# Mutating a minibinder against a TIGR03086 family protein

The target, a TIGR03086 family protein from Actinomycetes, poses a mixed chemical problem. Its site sets aromatic and aliphatic side chains beside charged groups and loops with exposed backbone, so a binder has to cover nonpolar surface while accommodating polar atoms. The structures and binding calls here are all predictions, with no experiment behind them.

Target sequence: MDIETDTEATDADGPKNQDGGRPDLEPPARHMAELAGAVGDGQLGDRTPCPDYAVRDLLAHVSGLTVAFCAAAKKEFGPLTDTAPGTVPNPELAADWRTALPRQLADLIAAWHSPAAWEGETRAGGFTLPAVVAGRIALNELVVHGWDLARATGQRYAPDPASLGVSYALLGQPDSPTRAPAFGPAVGVARDAPFVDRVIGLSGRSPDWKP

Starting binder, 94 residues: MSEEAKEYLAKLRKIRERLAAFVEKVAEDDDDDDEEEEREEAQEIMKEFREVVEAFLKDAPDDDEEAFEELLEEEEEFIRLIIRPLMKFFKFRQ

Predicted complex (target, then binder):
Amino acid sequence: MDIETDTEATDADGPKNQDGGRPDLEPPARHMAELAGAVGDGQLGDRTPCPDYAVRDLLAHVSGLTVAFCAAAKKEFGPLTDTAPGTVPNPELAADWRTALPRQLADLIAAWHSPAAWEGETRAGGFTLPAVVAGRIALNELVVHGWDLARATGQRYAPDPASLGVSYALLGQPDSPTRAPAFGPAVGVARDAPFVDRVIGLSGRSPDWKP
Amino acid sequence: MSEEAKEYLAKLRKIRERLAAFVEKVAEDDDDDDEEEEREEAQEIMKEFREVVEAFLKDAPDDDEEAFEELLEEEEEFIRLIIRPLMKFFKFRQ
Repeated sequence: MDIETDTEATDADGPKNQDGGRPDLEPPARHMAELAGAVGDGQLGDRTPCPDYAVRDLLAHVSGLTVAFCAAAKKEFGPLTDTAPGTVPNPELAADWRTALPRQLADLIAAWHSPAAWEGETRAGGFTLPAVVAGRIALNELVVHGWDLARATGQRYAPDPASLGVSYALLGQPDSPTRAPAFGPAVGVARDAPFVDRVIGLSGRSPDWKP
Repeated sequence: MSEEAKEYLAKLRKIRERLAAFVEKVAEDDDDDDEEEEREEAQEIMKEFREVVEAFLKDAPDDDEEAFEELLEEEEEFIRLIIRPLMKFFKFRQ
């Protein structure tokens, strides 16, 4: 698998390689748990690539989305799935987050391993939407916010290639007229840059971002 | 491909065109003050798409491989497009 050019691995195979639209959330969720577990108390106030989030706010956001998408996988609808995330007030990081967040991520993994989670429709963010869409969005959130957390805390970011491919497909090409504005303009990255940096640029973040 | 399948696929393409225009509209509006209307329109588009897919699955011959391949392509394109405004509405920030 020693493919040198990013063109071969990323452009041709990434979008079409996910398992019929049912990607595996386990690798990115485990990576998130590893990144979160290495955050020191002294770093909780540090800036992140998300301008509105200190590290503690990013962790709280990840906890909230993890619980919400776990409920979506189980089709257990209620306030967790029916409320738009990020509404007022900004969620606070729970005092027991170091124990709770790894458990929440494990629950998310288990829930999306069930084939039923991917079937039909579910609810998330106040929407009824195809379950396959909800799962792919959840995966992308883990990928992109994993980078945010790693960058903010000085950790190595090592996402799995399959998850990067899903995010690449979801984020869309920078020249596509249908590229979503929610990420802001894509940040230009050299065509020979690592695939991860090209995906992060598509998300509207600069791979060179510094705390 | 049956005439019924062709008709449903044409409807799906029109819905995809509506979605593409909606995504461009959402992209041109940097202000969040229209968010409730945008959420409602996204919900309507998803509902219409789902209903046509369900009708296709009910009415099209099960052995029409070409029609089913085109259905899968329309579903994948729809997913690629709808995810973008949904991520805005979920407040996933850069």

Each round mutates the parent sequence, the best design up to that point, and is judged against it.

Round 1. The binder changes R to F at position 50 (helix 2) and F to Q at position 92 (C-terminal loop). R50 forms a salt bridge with target E121, and F92 packs on target F69, I137 and E141. Scoring the pair suggests poorer binding. F50 meets target P130, Q92 finds no steady partner, and the pose shifts. Either lost interaction could be responsible. The parent stays.

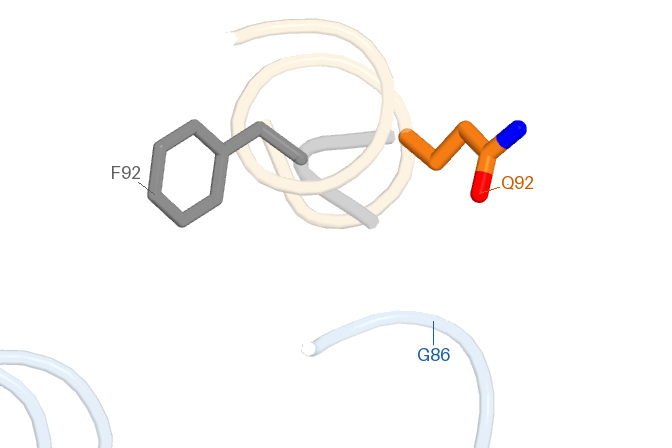
F to Q at position 92 near target G86, with the old binder laid onto the new pose; the old side chain is gray, the new one orange and the target blue. The close-ups each come from a single predicted structure, whose polar contacts are dashed; a bond that most other predictions lack is treated as absent in the text.

Round 2. The mutation is M to E at position 87, in helix 3, where methionine rests on target I137 and F183. In silico, affinity declines steeply, and the variant is dropped. No reliable pose emerges, probably because a carboxylate is costly to bury against nonpolar side chains.

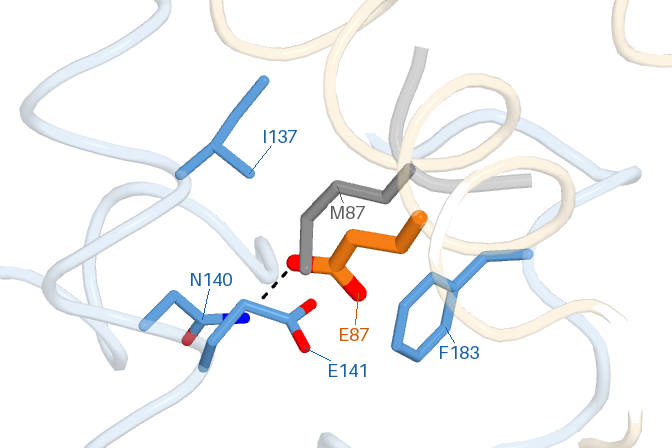
M to E at position 87, with target I137, N140, E141 and F183.

Round 3. R to F at position 50 is paired with R to G at position 93. R50 holds the salt bridge, while R93, in the terminal loop, only grazes target C50, H145, A182 and R205. The predicted call: worse. F50 packs on target P130, V132 and V133, and the G93 backbone hydrogen-bonds to target E141 and R205. These gains may not repay the lost bridge and binder R39's lost hydrogen bond to target G125. Neither mutation is kept.

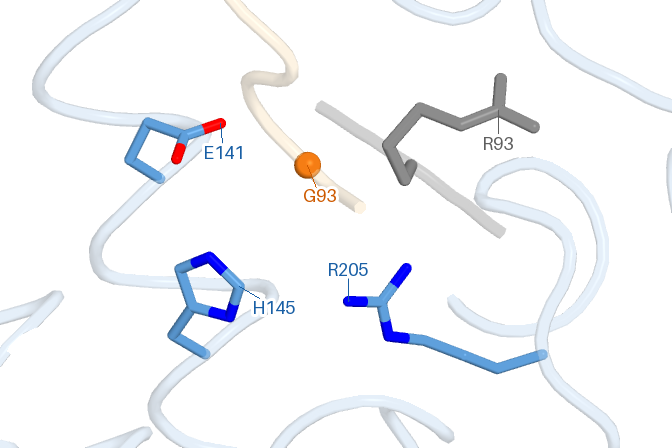
R to G at position 93, with target E141, H145 and R205 and the old binder laid onto the new pose.

Round 4. The mutations are A to R at position 27 and R to N at position 93. A27, in helix 1, sits against target P181, and R93 makes only glancing contacts. After both changes, computed affinity is lower, so the parent stands. R27 reaches target A180 and P181, and N93 brushes target C50. The pose shifts, and binder V23 and R84 stop packing on target T178. The longer side chain at 27 may displace them, but it is not tested alone.

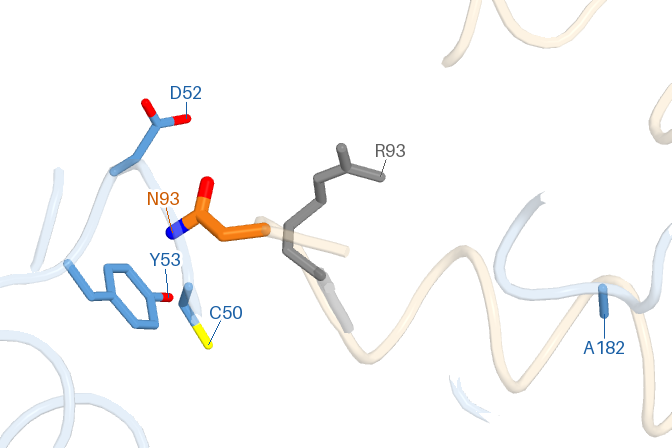
R to N at position 93, with target C50, D52, Y53 and A182.

Round 5. R to L at position 50 accompanies F to L at position 90. R50 pairs with target E121, and F90, in helix 3, nestles among target P85, A124, G125, F127 and I137. With these mutations, the model appears to bind less tightly. L50 touches E121 without a salt bridge, and L90 retains only G125. Lost charge pairing and lost aromatic surface could both contribute. The pair is discarded.

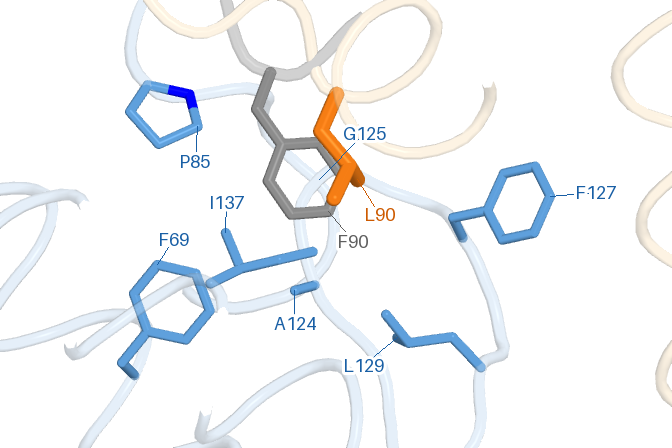
F to L at position 90, with target P85, A124, G125, F127 and I137.

Round 6. Next is F to V at position 89, a helix 3 residue that lies against target F127. Here predicted binding gets much worse, and the parent is retained. The complex cannot be placed with confidence. Valine's shorter reach and weaker preference for helices are both plausible causes.

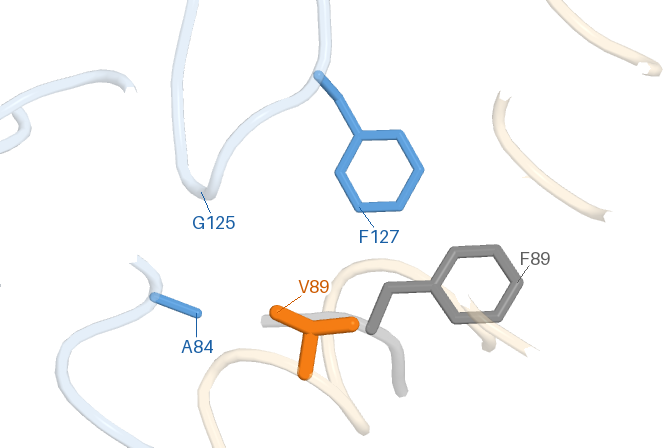
F to V at position 89, with target A84, G125 and F127.

Round 7. The binder takes D to P at position 30 and A to F at position 42. D30, in the loop after helix 1, has no steady partner, and A42, in helix 2, just reaches target F127. Scoring this variant suggests better binding, and it becomes the parent sequence. F42 packs on F127, while P30 skims target P181. Binder Q43 also settles on F127, giving up its hydrogen bond to target T128, and binder I82 gains target P130. Fuller burial of F127 is a likely explanation, though the two mutations cannot be separated.

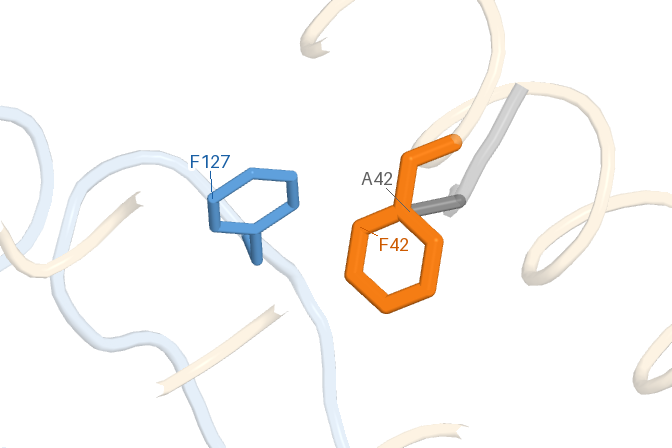
A to F at position 42, with target F127.

Round 8. The mutation is R to F at position 39, in helix 2, where arginine leans on target F127. In silico, affinity falls far below the parent's, and the change is rejected. F39 still touches F127, but the pose shifts, and binder V23, R84 and M87 lose packing on target T178, R179 and F183, respectively. A rigid ring may fit here only by moving the whole binder.

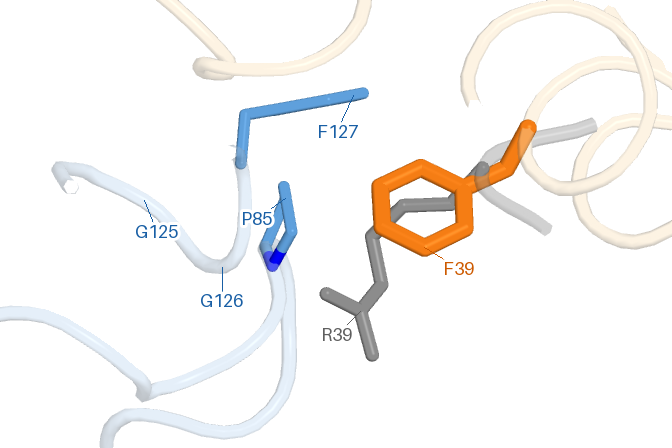
R to F at position 39, with target P85, G125, G126 and F127.

Round 9. Q to M at position 43 replaces a helix 2 residue that packs on target F127 and hydrogen-bonds to the backbone of target G126. The computed call: worse. M43 preserves the packing but lacks the hydrogen bond, and binder R50's salt bridge also disappears. A polar tip seems useful beside this target loop, and Q43 stays.

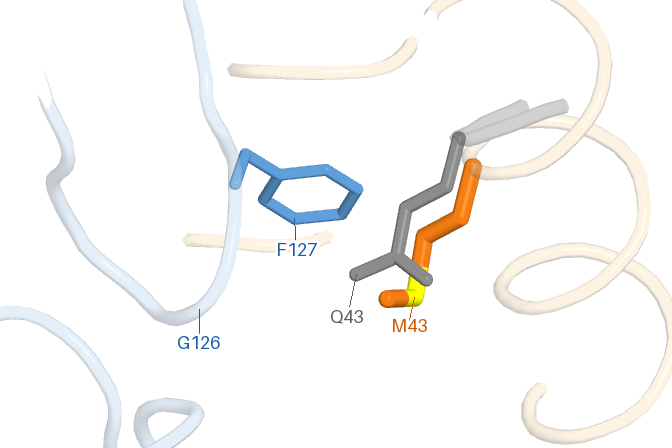
Q to M at position 43, with target G126 and F127.

Round 10. The mutation is M to V at position 87, where methionine now spans target I137, L170 and F183. After this change, predicted affinity is lower, so M87 remains. V87 reaches only F183. Taken with the glutamate of round 2, this suggests a need for both length and nonpolar character.

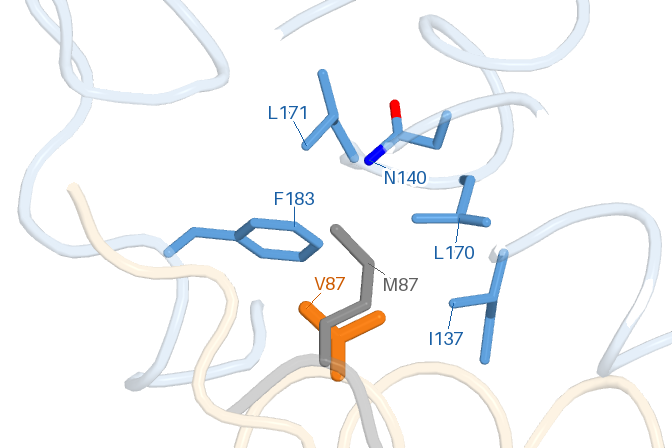
M to V at position 87, with target I137, L170 and F183.

Round 11. R to N at position 50 comes with R to E at position 84. R50 bridges to target E121. R84, in helix 3, hydrogen-bonds to the backbone of target L171 and T178 and packs along that loop, close to the positive charge of target R179. With both mutations, the binder is expected to bind less tightly. N50 still hydrogen-bonds to E121, but the pose shifts and E84 makes only faint contacts, forming no salt bridge with R179. Either mutation could explain the decline, and neither is carried forward.

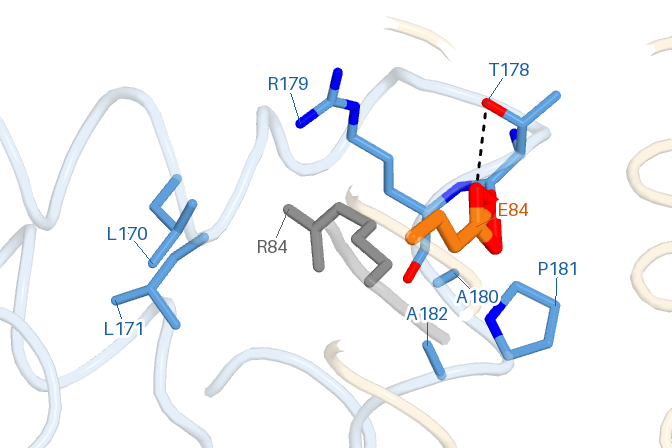
R to E at position 84, with target L171, T178, R179 and A180.

Round 12. The mutation is L to Q at position 86, in helix 3, whose leucine fits among target F127, L129 and I137. This time, modelled binding gets far worse, and the parent holds. No trustworthy pose results. The amide probably finds no hydrogen-bonding partner in this greasy patch.

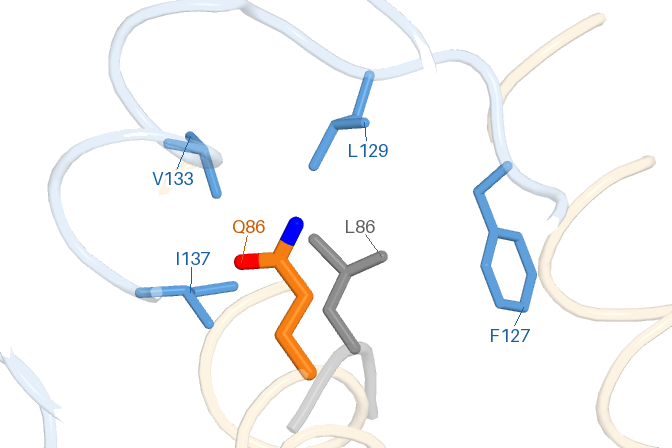
L to Q at position 86, with target F127, L129, V133 and I137 and the variant laid onto the earlier pose.

Round 13. R to Y at position 50 joins L to F at position 86, replacing the partner of target E121 and the leucine against target F127, L129 and I137. Scoring suggests much poorer binding, and both are set aside. The pose is too uncertain to read. F86 may crowd its patch, although the missing positive charge at 50 could also matter.

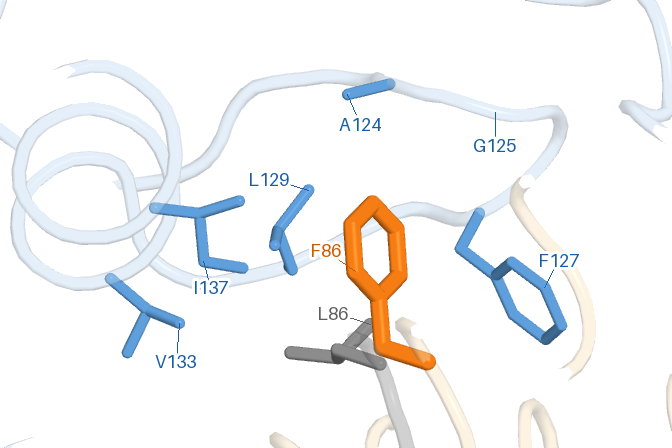
L to F at position 86, with target F127, L129, V133 and I137.

Round 14. L to F at position 86 now accompanies F to H at position 90. Both original residues touch target F127 and I137, and F90 also contacts target F69, P85, A124 and G125. In silico, affinity drops sharply, leaving the parent in place. Again there is no dependable pose. F86 is common to this round and the previous one, which points to excess bulk, but a more polar ring at 90 may contribute.

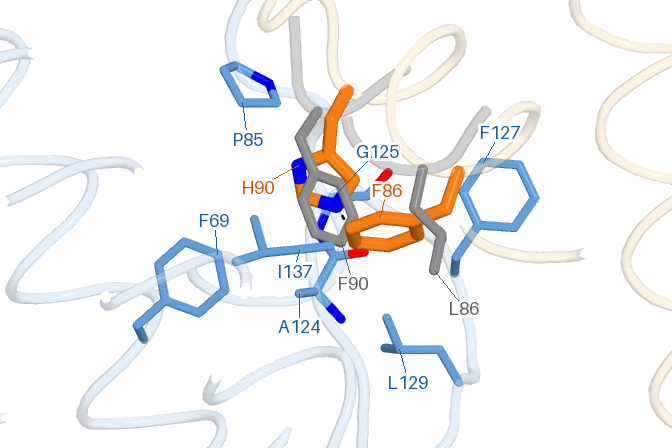
L to F at position 86 and F to H at position 90, with target F69, P85, F127, L129 and I137.

Round 15. F to V at position 90 is tested alone. Besides its broad packing, F90 makes a backbone-to-backbone hydrogen bond with target G86. The predicted call: worse. V90 keeps only target G125 and F127 and loses that bond. Like leucine in round 5, it seems too small to fill the space. F90 is retained.

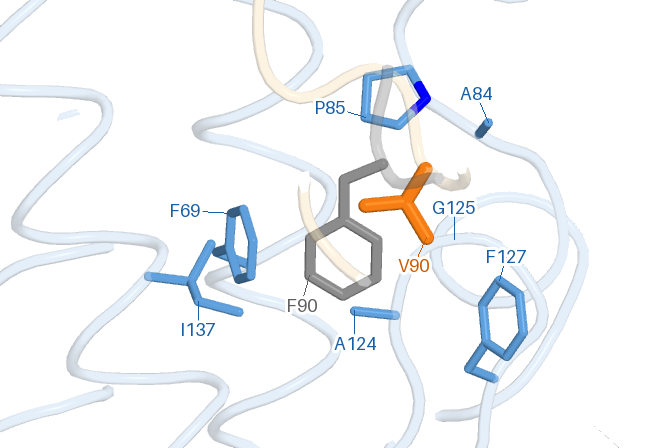
F to V at position 90, with target F69, P85, A124, G125, F127 and I137.

Round 16. The mutation is R to S at position 84, where arginine hydrogen-bonds to target L171 and T178 while lying near target R179. After this change, computed affinity is much higher, and the variant becomes the parent sequence. S84 keeps the hydrogen bond to the T178 backbone. Binder I83, M87 and K91 gain target I137, A180 and A84, respectively, although M87 leaves target L170 and F90 leaves target F127. Serine plausibly relieves repulsion and crowding while preserving a bond that glutamate did not make in round 11.

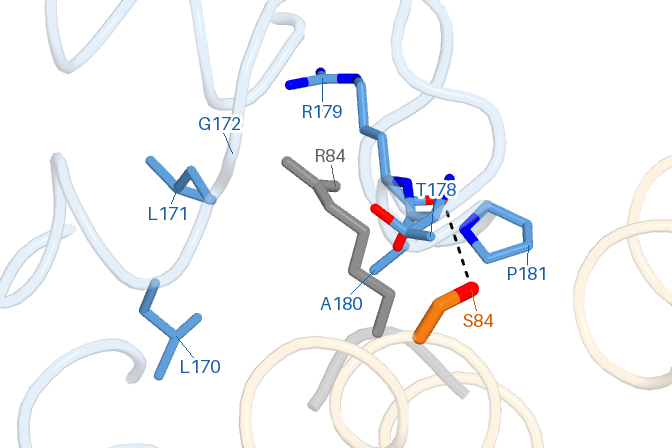
R to S at position 84, with target L171, T178, R179 and A180.

Round 17. E to R at position 54 is combined with F to Q at position 92. E54, in helix 2, has no stable contact, and F92 packs on target H61, F69, P85, G86, I137 and E141. With this pair, the binder is predicted to bind less tightly, and the parent is unchanged. R54 gains a salt bridge with target E121, but Q92 is without a partner, as in round 1. Losing the ring probably outweighs the new bridge.

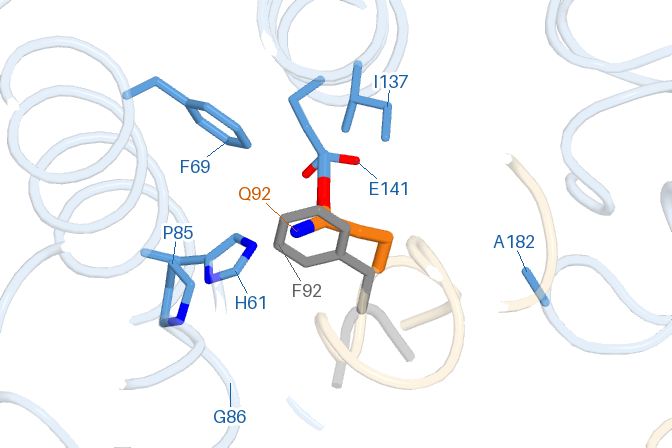
F to Q at position 92, with target H61, F69, P85, G86, I137 and E141.

The best design overall comes from round 16 and carries D to P at position 30, A to F at position 42 and R to S at position 84. Its modelled interface is confident, and its predicted binding is far better than the starting binder's.

Final sequence: MSEEAKEYLAKLRKIRERLAAFVEKVAEDPDDDDEEEEREEFQEIMKEFREVVEAFLKDAPDDDEEAFEELLEEEEEFIRLIISPLMKFFKFRQ

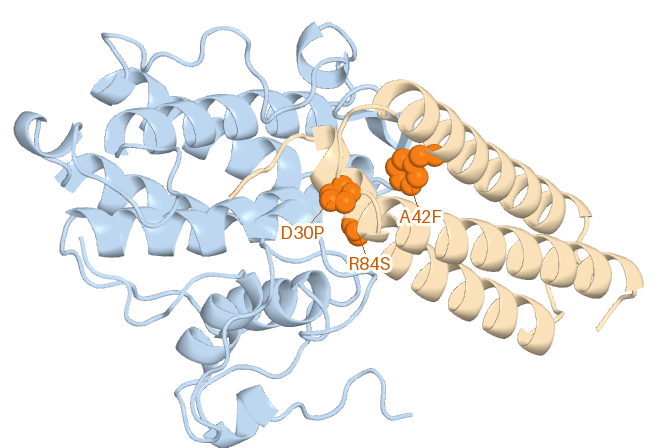
The final complex, with the target pale blue, the binder pale orange and the side chains that differ from the start as orange spheres.

The predictions favor a nonpolar core supplied by binder helix 3 and the loop after it. That means a leucine at 86, a long nonpolar side chain at 87, and phenylalanines at 90 and 92, all converging on target I137. Binder F89 and F42 help cover target F127, though F42 was only tested together with P30.

Around this core, the models prefer polar residues on the binder: R39 and Q43 beside the target's G125–F127 loop, and a small hydrogen-bonding side chain at 84 facing target T178. R50 opposite target E121 also looks worth keeping, although it was never changed alone. The predictions argue against charged or polar side chains in the core, shorter ones at 87, 89 or 90, a ring at 39 and probably at 86, and a bulky positive residue next to target R179.